Target, a short-chain dehydrogenase from Actinomycetes: MELEGARVLVAGATGVLGGELAGAFARAGCRVALTGRDEGRLRELAESLGGVPAGAVGAVDAEALRRAVDAAAEGLGGLDVVVVAWGVVAFGPAAEADDAVTEELFAVNTLAPMSLVRAALPHLADGGAVVLLSAIVADAPTLQMAEYSASKAALSAWAGVLRRELRPRSITVLDVKPPHMDTGLVDRALAGDPPRLPRGHDRSEVVEAVLEGIREGGREIVLDAGTKRLVRR

Starting nanobody, numbered sequentially along the chain: DVQLVESGGGVVQPGGSLRLSCVASGYSVSELAIGWYRQAPGKEREKVAHIFTTGGTDYADSAKGRFTISRDESKNTVYLQMNSLRPEDTAAYYCRAIDAFSDALYWGQGTLVTVSS

Folding the sequences together gives this model.
Amino acid sequence: MELEGARVLVAGATGVLGGELAGAFARAGCRVALTGRDEGRLRELAESLGGVPAGAVGAVDAEALRRAVDAAAEGLGGLDVVVVAWGVVAFGPAAEADDAVTEELFAVNTLAPMSLVRAALPHLADGGAVVLLSAIVADAPTLQMAEYSASKAALSAWAGVLRRELRPRSITVLDVKPPHMDTGLVDRALAGDPPRLPRGHDRSEVVEAVLEGIREGGREIVLDAGTKRLVRR
Amino acid sequence: DVQLVESGGGVVQPGGSLRLSCVASGYSVSELAIGWYRQAPGKEREKVAHIFTTGGTDYADSAKGRFTISRDESKNTVYLQMNSLRPEDTAAYYCRAIDAFSDALYWGQGTLVTVSS
């Protein structure tokens, strides 16, 4: 789809990747609306983008998510793109996982994105796009990250079915599965200690791949192990 | 901006009780994953307890059965009720909040707990 003039909602906009995506959409000529949690950061980002609409929302409250989406869509006069760019992580053996940690991971990584997308769909134009941030571990579940891998795999599975349901409306459902990025995610772990991690992948490559995926269509953005570059498929 | 201010530390005898408070500003405490950590002299900071946005709680083994984490949304405060205190509980206690949607981690300044006769 054409990005110039596209109405884009970025949820998780006050996060590192979400903010970079919002900036890239604005530079591409999109009309951007923001949601996030940190009202101060949200205001600063909105002002830096020319005073775009912004609304604070709590992560796991489906009704609050719906109200924020409805307000953003009304402010833009509908939606062409919705982006969900948040997440949390936890570490440790699956056999020792605390149920409360598992429940929080699924609430934030799986259920809240589902609720936000469902709230956005009535506003989303045919030919539009849904962009979900999962992770490489959705396809390659990793030792010491069983609960995290499971939460992201669940989101990816749901996205795959949604893509089929939305095909008659020509809506792209883009599942973004980046490798590790330097966003501070591991320092904010809900439980456990991170393993040794490689240098974070270039976030600008992820941002560019997302914009191209919306322009040209696609199902997934994944790391090609051979080239160590992101590919759309 | 999230700010976290701890209070309630002090000197108590073994077997005594204290209630620590973490007052948050900028956000509702129900919108954050909030925990208590502690650091004894010469040791690394360690988890004591968390309360999650879902209301779920977890505890370090050393805290189970003696400490209770809770929150009061009307006062925007998270509490750590510490009972049956032991000398090994002596530490600086820190409140920690995670905001998954802003890629942010917040720490309070800490409150000192000393358990001695």

All structures and effects described here were predicted by a structural model and have not been verified by experiment.

## Variant 1: Y27H+G56R+S102L+L105I

Binder Tyr27 lay against target Arg37 and Asp38, Gly56 grazed target Ala100, Ser102 hydrogen-bonded to target Thr14, Asp38 and Arg41, and Leu105 touched target Arg188. Predicted binding was far weaker, and the nanobody could not be placed reliably. Leucine may have suited the polar surroundings of position 102 poorly.

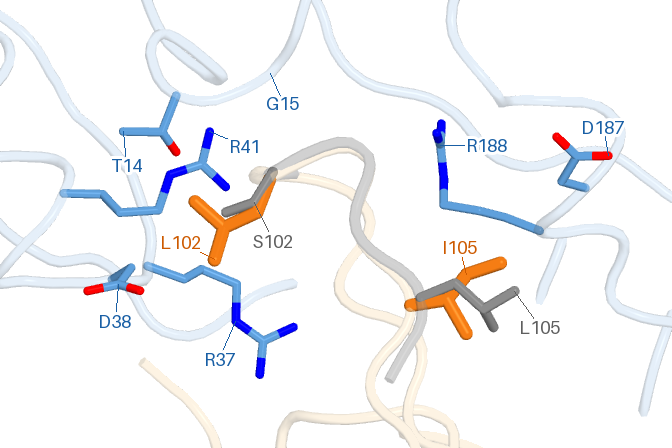
S102L+L105I near target Thr14, Asp38 and Arg188, with old side chains gray, new ones orange and target residues blue. Each close-up shows one of several predicted models, with close polar atoms joined by dashes; the text goes by what most predictions agree on, which may be fewer bonds.

## Variant 2: Y27N+Y106D

Both binder tyrosines hydrogen-bonded to target Asp38, and Tyr27 also leaned on target Arg37. The swaps were predicted to weaken binding greatly. No dependable complex emerged, perhaps because ring packing was lost and a negative charge arrived near Asp38.

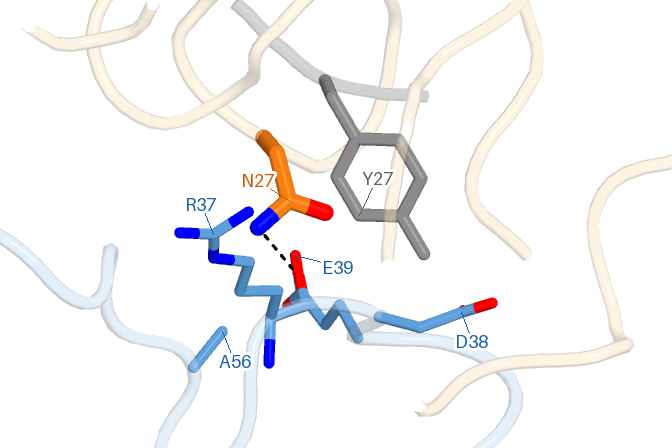
Y27N beside target Arg37 and Asp38.

## Variant 3: F101M+A104W

In CDR3, Phe101 rested against target Arg37, Ala59 and Trp86, while Ala104 only brushed target Arg41 and Arg188. Predicted binding was weaker. Met101 kept only Ala59 and Trp86, and Trp104 reached Arg41 and the target Thr14 backbone. Binder Ser102 lost hydrogen bonds, suggesting a disturbed loop.

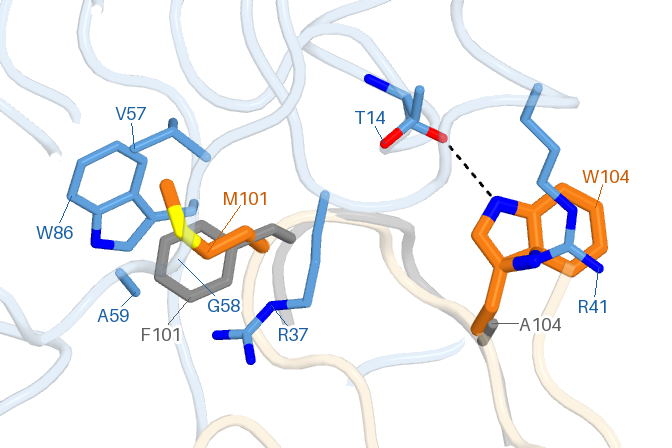
F101M+A104W among target Thr14, Arg37, Arg41 and Trp86.

## Variant 4: E31D+T53I+D58S+S102D

Binder Glu31 formed a salt bridge with target Arg37, Thr53 hydrogen-bonded to target Glu104, Asp58 sat near the like-charged target Asp98, and Ser102 bonded to target Thr14, Asp38 and Arg41. Predicted binding was essentially unchanged, so the starting design remained the current lead. Ser58 hydrogen-bonded to Asp98 and Asp102 added a bond to the Arg37 backbone, but Asp31 lost the salt bridge and Ile53 its side-chain bond. Gains and losses plausibly cancelled.

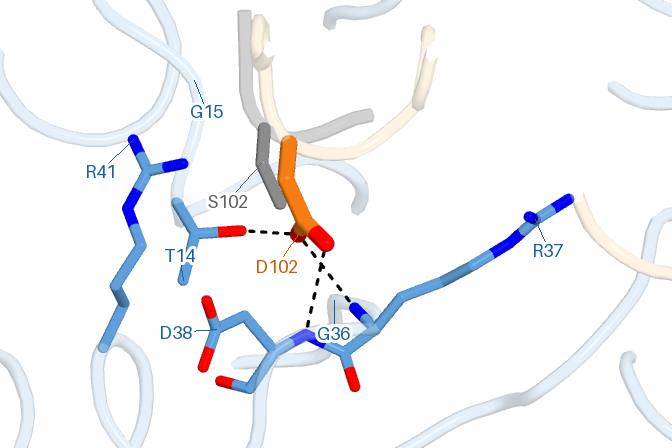
S102D beside target Thr14, Arg37, Asp38 and Arg41.

## Variant 5: G56A+R96H+A104Q+Y106H

Binder Arg96 hydrogen-bonded to the target backbone at Asp187 and Ala189, and Tyr106 to target Asp38; Gly56 and Ala104 made little contact. Together the swaps were predicted to weaken binding sharply. Ala56 and Gln104 met target Ala100 and Arg41, respectively, but neither histidine held a steady contact. The lost hydrogen bonds probably outweighed the added packing.

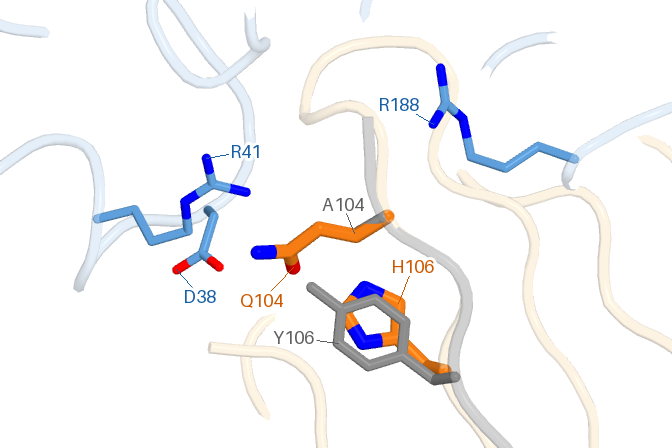
A104Q+Y106H near target Asp38, Arg41 and Arg188.

## Variant 6: T53D+L105F

Binder Thr53 hydrogen-bonded to target Glu104, and Leu105 lay along target Arg188. Predicted binding was much weaker, with no trustworthy binding geometry. Since isoleucine at 53 had been tolerated in variant 4, repulsion between Asp53 and Glu104 was a plausible cause, as was the bulk of Phe105.

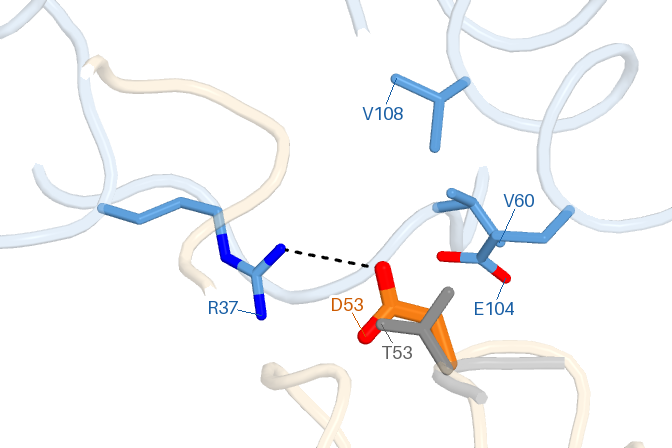
T53D near target Val60, Glu104 and Val108.

## Variant 7: Y27W+T54Y+R96L+F101D

Binder Tyr27 touched target Arg37 and Asp38, Thr54 target Glu104, Arg96 target Asp187 and Ala189, and Phe101 target Arg37, Ala59 and Trp86. This set was predicted to weaken binding severely and left the nanobody's placement uncertain. Putting a charge in the largely nonpolar site of Phe101 may have contributed.

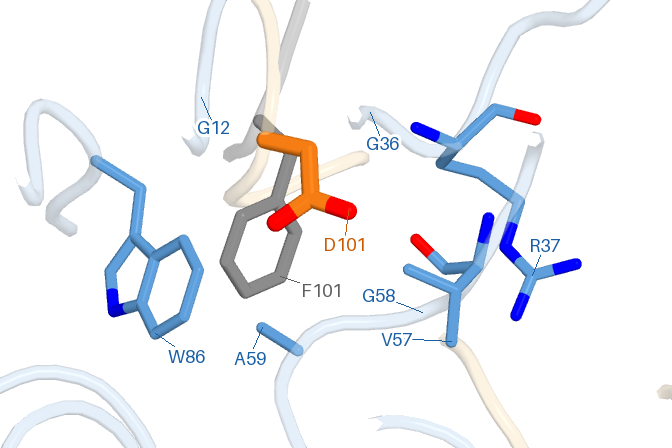
F101D among target Arg37, Ala59 and Trp86.

## Variant 8: R96E+A104L

Binder Arg96 bonded to the backbone of target Asp187 and Ala189, while Ala104 scarcely reached target Arg41 and Arg188. Predicted binding became far weaker. Leu104 met target Asp38 and Arg41, but Glu96 had no lasting partner and binder Leu105 left Arg188. Glutamate cannot donate hydrogen bonds to backbone carbonyls as arginine does, which likely mattered.

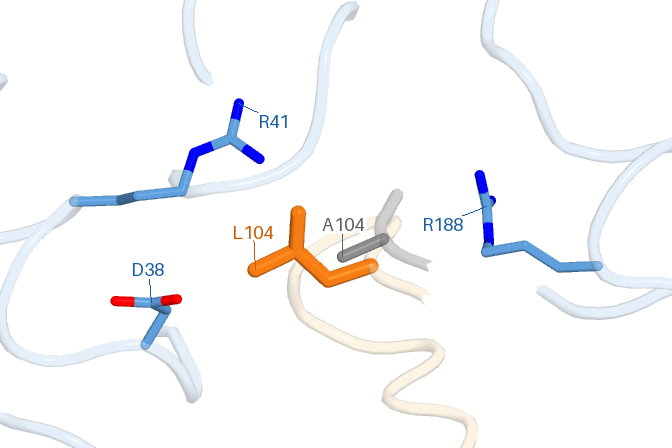
A104L beside target Asp38, Arg41 and Arg188.

## Variant 9: L32Y+H50R

Binder Leu32 and His50 made glancing contact with target Arg37 and Leu190, respectively. The pair of swaps was predicted to weaken binding. Both new residues engaged those partners more closely, but binder Phe52 lost Leu190 and Arg96 lost target Ala189. The larger side chains may have displaced useful neighbours.

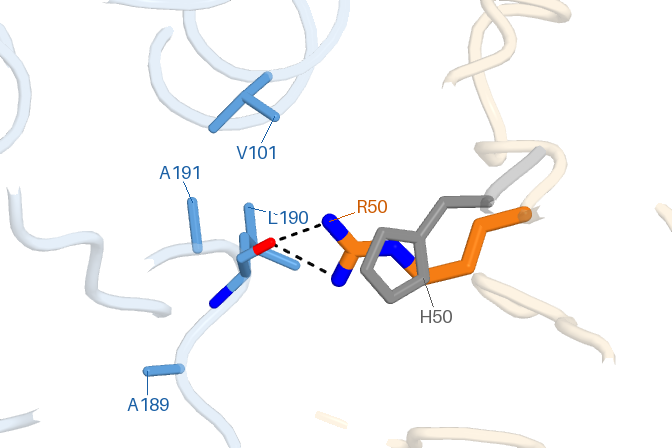
H50R near target Val101, Ala189 and Leu190.

## Variant 10: F101W+D103V

Binder Phe101 sat against target Arg37, Ala59 and Trp86, while Asp103 paired with target Arg188 and hydrogen-bonded to the target Val16 backbone. Predicted binding was much weaker, and no reliable complex was found. Valine could not supply those polar side-chain contacts, and tryptophan may have been too large.

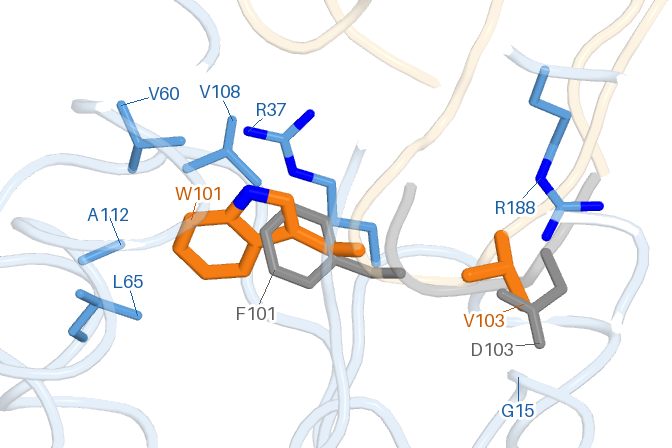
F101W+D103V among target Gly15, Arg37, Val60 and Arg188.

## Variant 11: Y27E+D58S+D103R+A104R

Binder Tyr27 contacted target Arg37 and Asp38, Asp58 adjoined target Asp98, Asp103 bridged to target Arg188, and Ala104 skimmed target Arg41. The combination was predicted to weaken binding greatly, leaving no convincing arrangement of the chains. Reversing the charge that faced Arg188 was one likely cause.

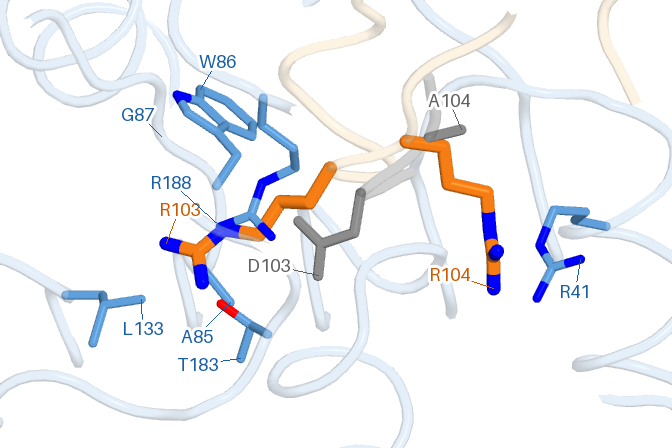
D103R+A104R near target Arg41, Trp86 and Arg188.

## Variant 12: E31D+A100W

Binder Glu31 formed its salt bridge with target Arg37, and binder Ala100 touched only target Val88. These swaps were predicted to strengthen binding, and the variant replaced the starting design as the current lead. Trp100 spread across target Val60, Trp86, Val88 and Val108, while Asp31 traded the salt bridge for contacts with target Gly58 and Ala59. Filling a hydrophobic pocket probably helped, although neither swap was tested alone.

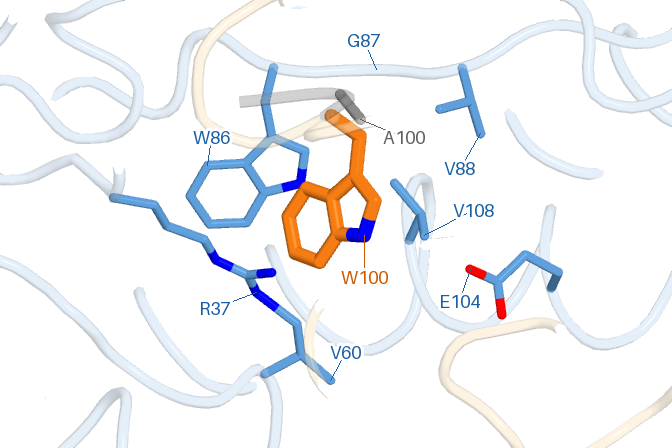
A100W among target Val60, Trp86, Val88 and Val108.

## Variant 13: A33I+F101L

In the current lead, Ala33 hardly reached target Glu104 and Leu190, and Phe101 lay among target Gly36, Arg37, Val57, Leu65 and Trp86. Predicted binding was stronger, and both swaps were kept. Ile33 settled against Glu104 and Leu190. Leu101 retained Arg37 and Trp86, and its backbone hydrogen-bonded to target Thr14 and Gly15. Isoleucine may have filled a gap while the smaller leucine let the loop seat better.

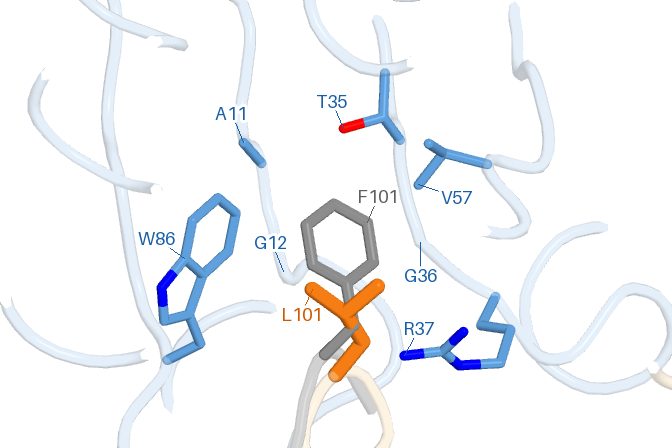
F101L among target Gly36, Arg37, Val57 and Trp86.

## Variant 14: F52I+T54K+D99Y+S102T

Binder Phe52 covered target Ala100, Val101, Glu104 and Leu190, and Thr54 also met Glu104. Binder Asp99 paired with target Arg37, and Ser102 bonded to target Thr14, Asp38 and Arg41. Far weaker binding was predicted, without a dependable docked structure. Losing the aromatic cover and the salt bridge could both have been costly.

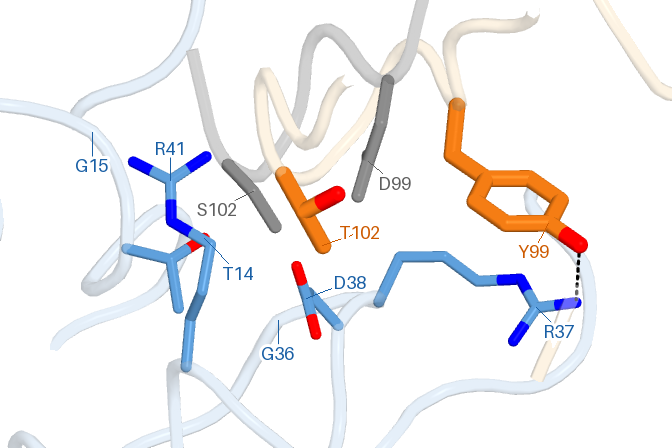
D99Y+S102T near target Thr14, Arg37 and Asp38.

## Variant 15: G56R+S102D+A104R+L105Q

Binder Gly56 and Ala104 made only marginal contact, Ser102 bonded to target Thr14, Asp38 and Arg41, and Leu105 touched target Arg188. The swaps were predicted to strengthen binding, and all four joined the current lead. Arg56 formed a salt bridge with target Glu103, Asp102 bonded to Thr14 and the backbone of target Arg37 and Asp38, and Gln105 stayed on Arg188. The new bonds apparently outweighed placing Asp102 near Asp38 and Arg104 near Arg41.

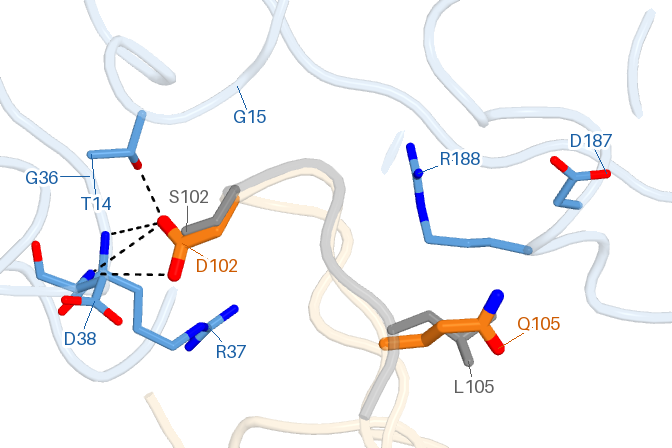
S102D+L105Q near target Thr14, Arg37, Asp38 and Arg188.

## Variant 16: I33L+D103I

Binder Ile33 touched target Glu104 and Leu190, and Asp103 linked target Arg188 and the Val16 backbone. Predicted binding was much weaker than for the current lead. Leu33 lost Glu104, and Ile103 reached target Trp86 but gave up the salt bridge and the Val16 bond. Nonpolar packing seemed a poor substitute for the carboxylate.

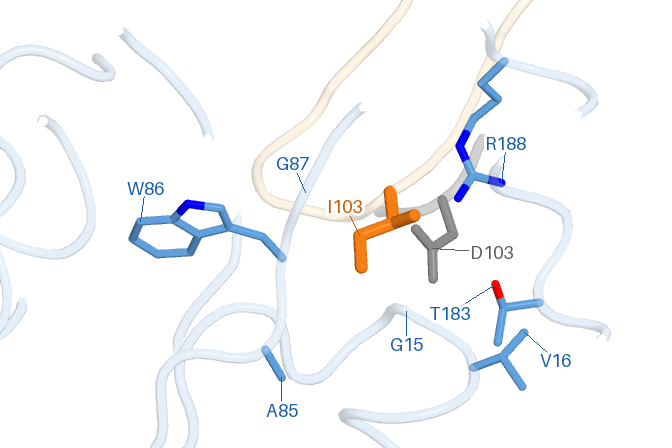
D103I among target Gly15, Val16, Trp86 and Arg188.

## Final design

The best design was variant 15, carrying E31D+A33I+G56R+A100W+F101L+S102D+A104R+L105Q. Its predicted binding was far stronger than that of the starting nanobody, and its interface was modelled with confidence.

Final sequence: DVQLVESGGGVVQPGGSLRLSCVASGYSVSDLIIGWYRQAPGKEREKVAHIFTTGRTDYADSAKGRFTISRDESKNTVYLQMNSLRPEDTAAYYCRAIDWLDDRQYWGQGTLVTVSS

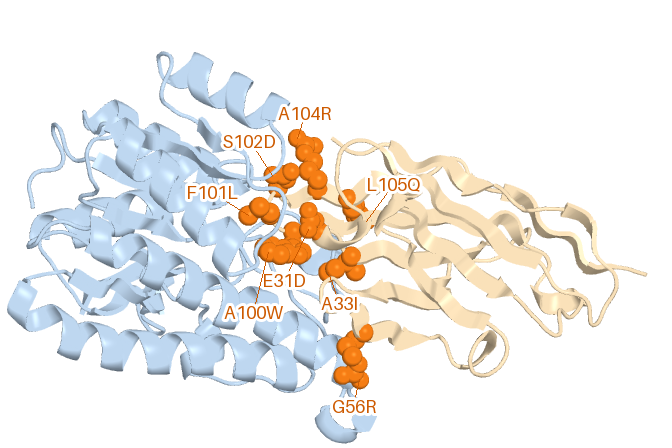
The whole final complex, with the target pale blue, the binder pale orange and the changed side chains as orange spheres.

## What the target wanted

Because swaps always came in groups, preferences at single positions were inferences. The predictions favored an interface carried by CDR3, with a large aromatic at 100 against target Val60, Trp86, Val88 and Val108, and a moderately sized hydrophobic residue at 101. Around that core they favored aspartates: at 99 and 103 to pair with target Arg37 and Arg188, and at 102 to accept hydrogen bonds from the target backbone. Binder Arg96 served as a donor to the backbone at target Asp187.

Outside CDR3, they favored tyrosine at 27 against target Arg37 and Asp38, isoleucine at 33 and phenylalanine at 52 over target Glu104 and Leu190, and arginine at 56 facing target Glu103.

Every variant that replaced binder Tyr27, Arg96 or Asp103 had far weaker predicted binding. The predictions also argued, more tentatively, against aspartate or tryptophan at 101, leucine or threonine at 102, an acid at 53, replacing Tyr106, and bulk that gained contacts at its neighbours' expense.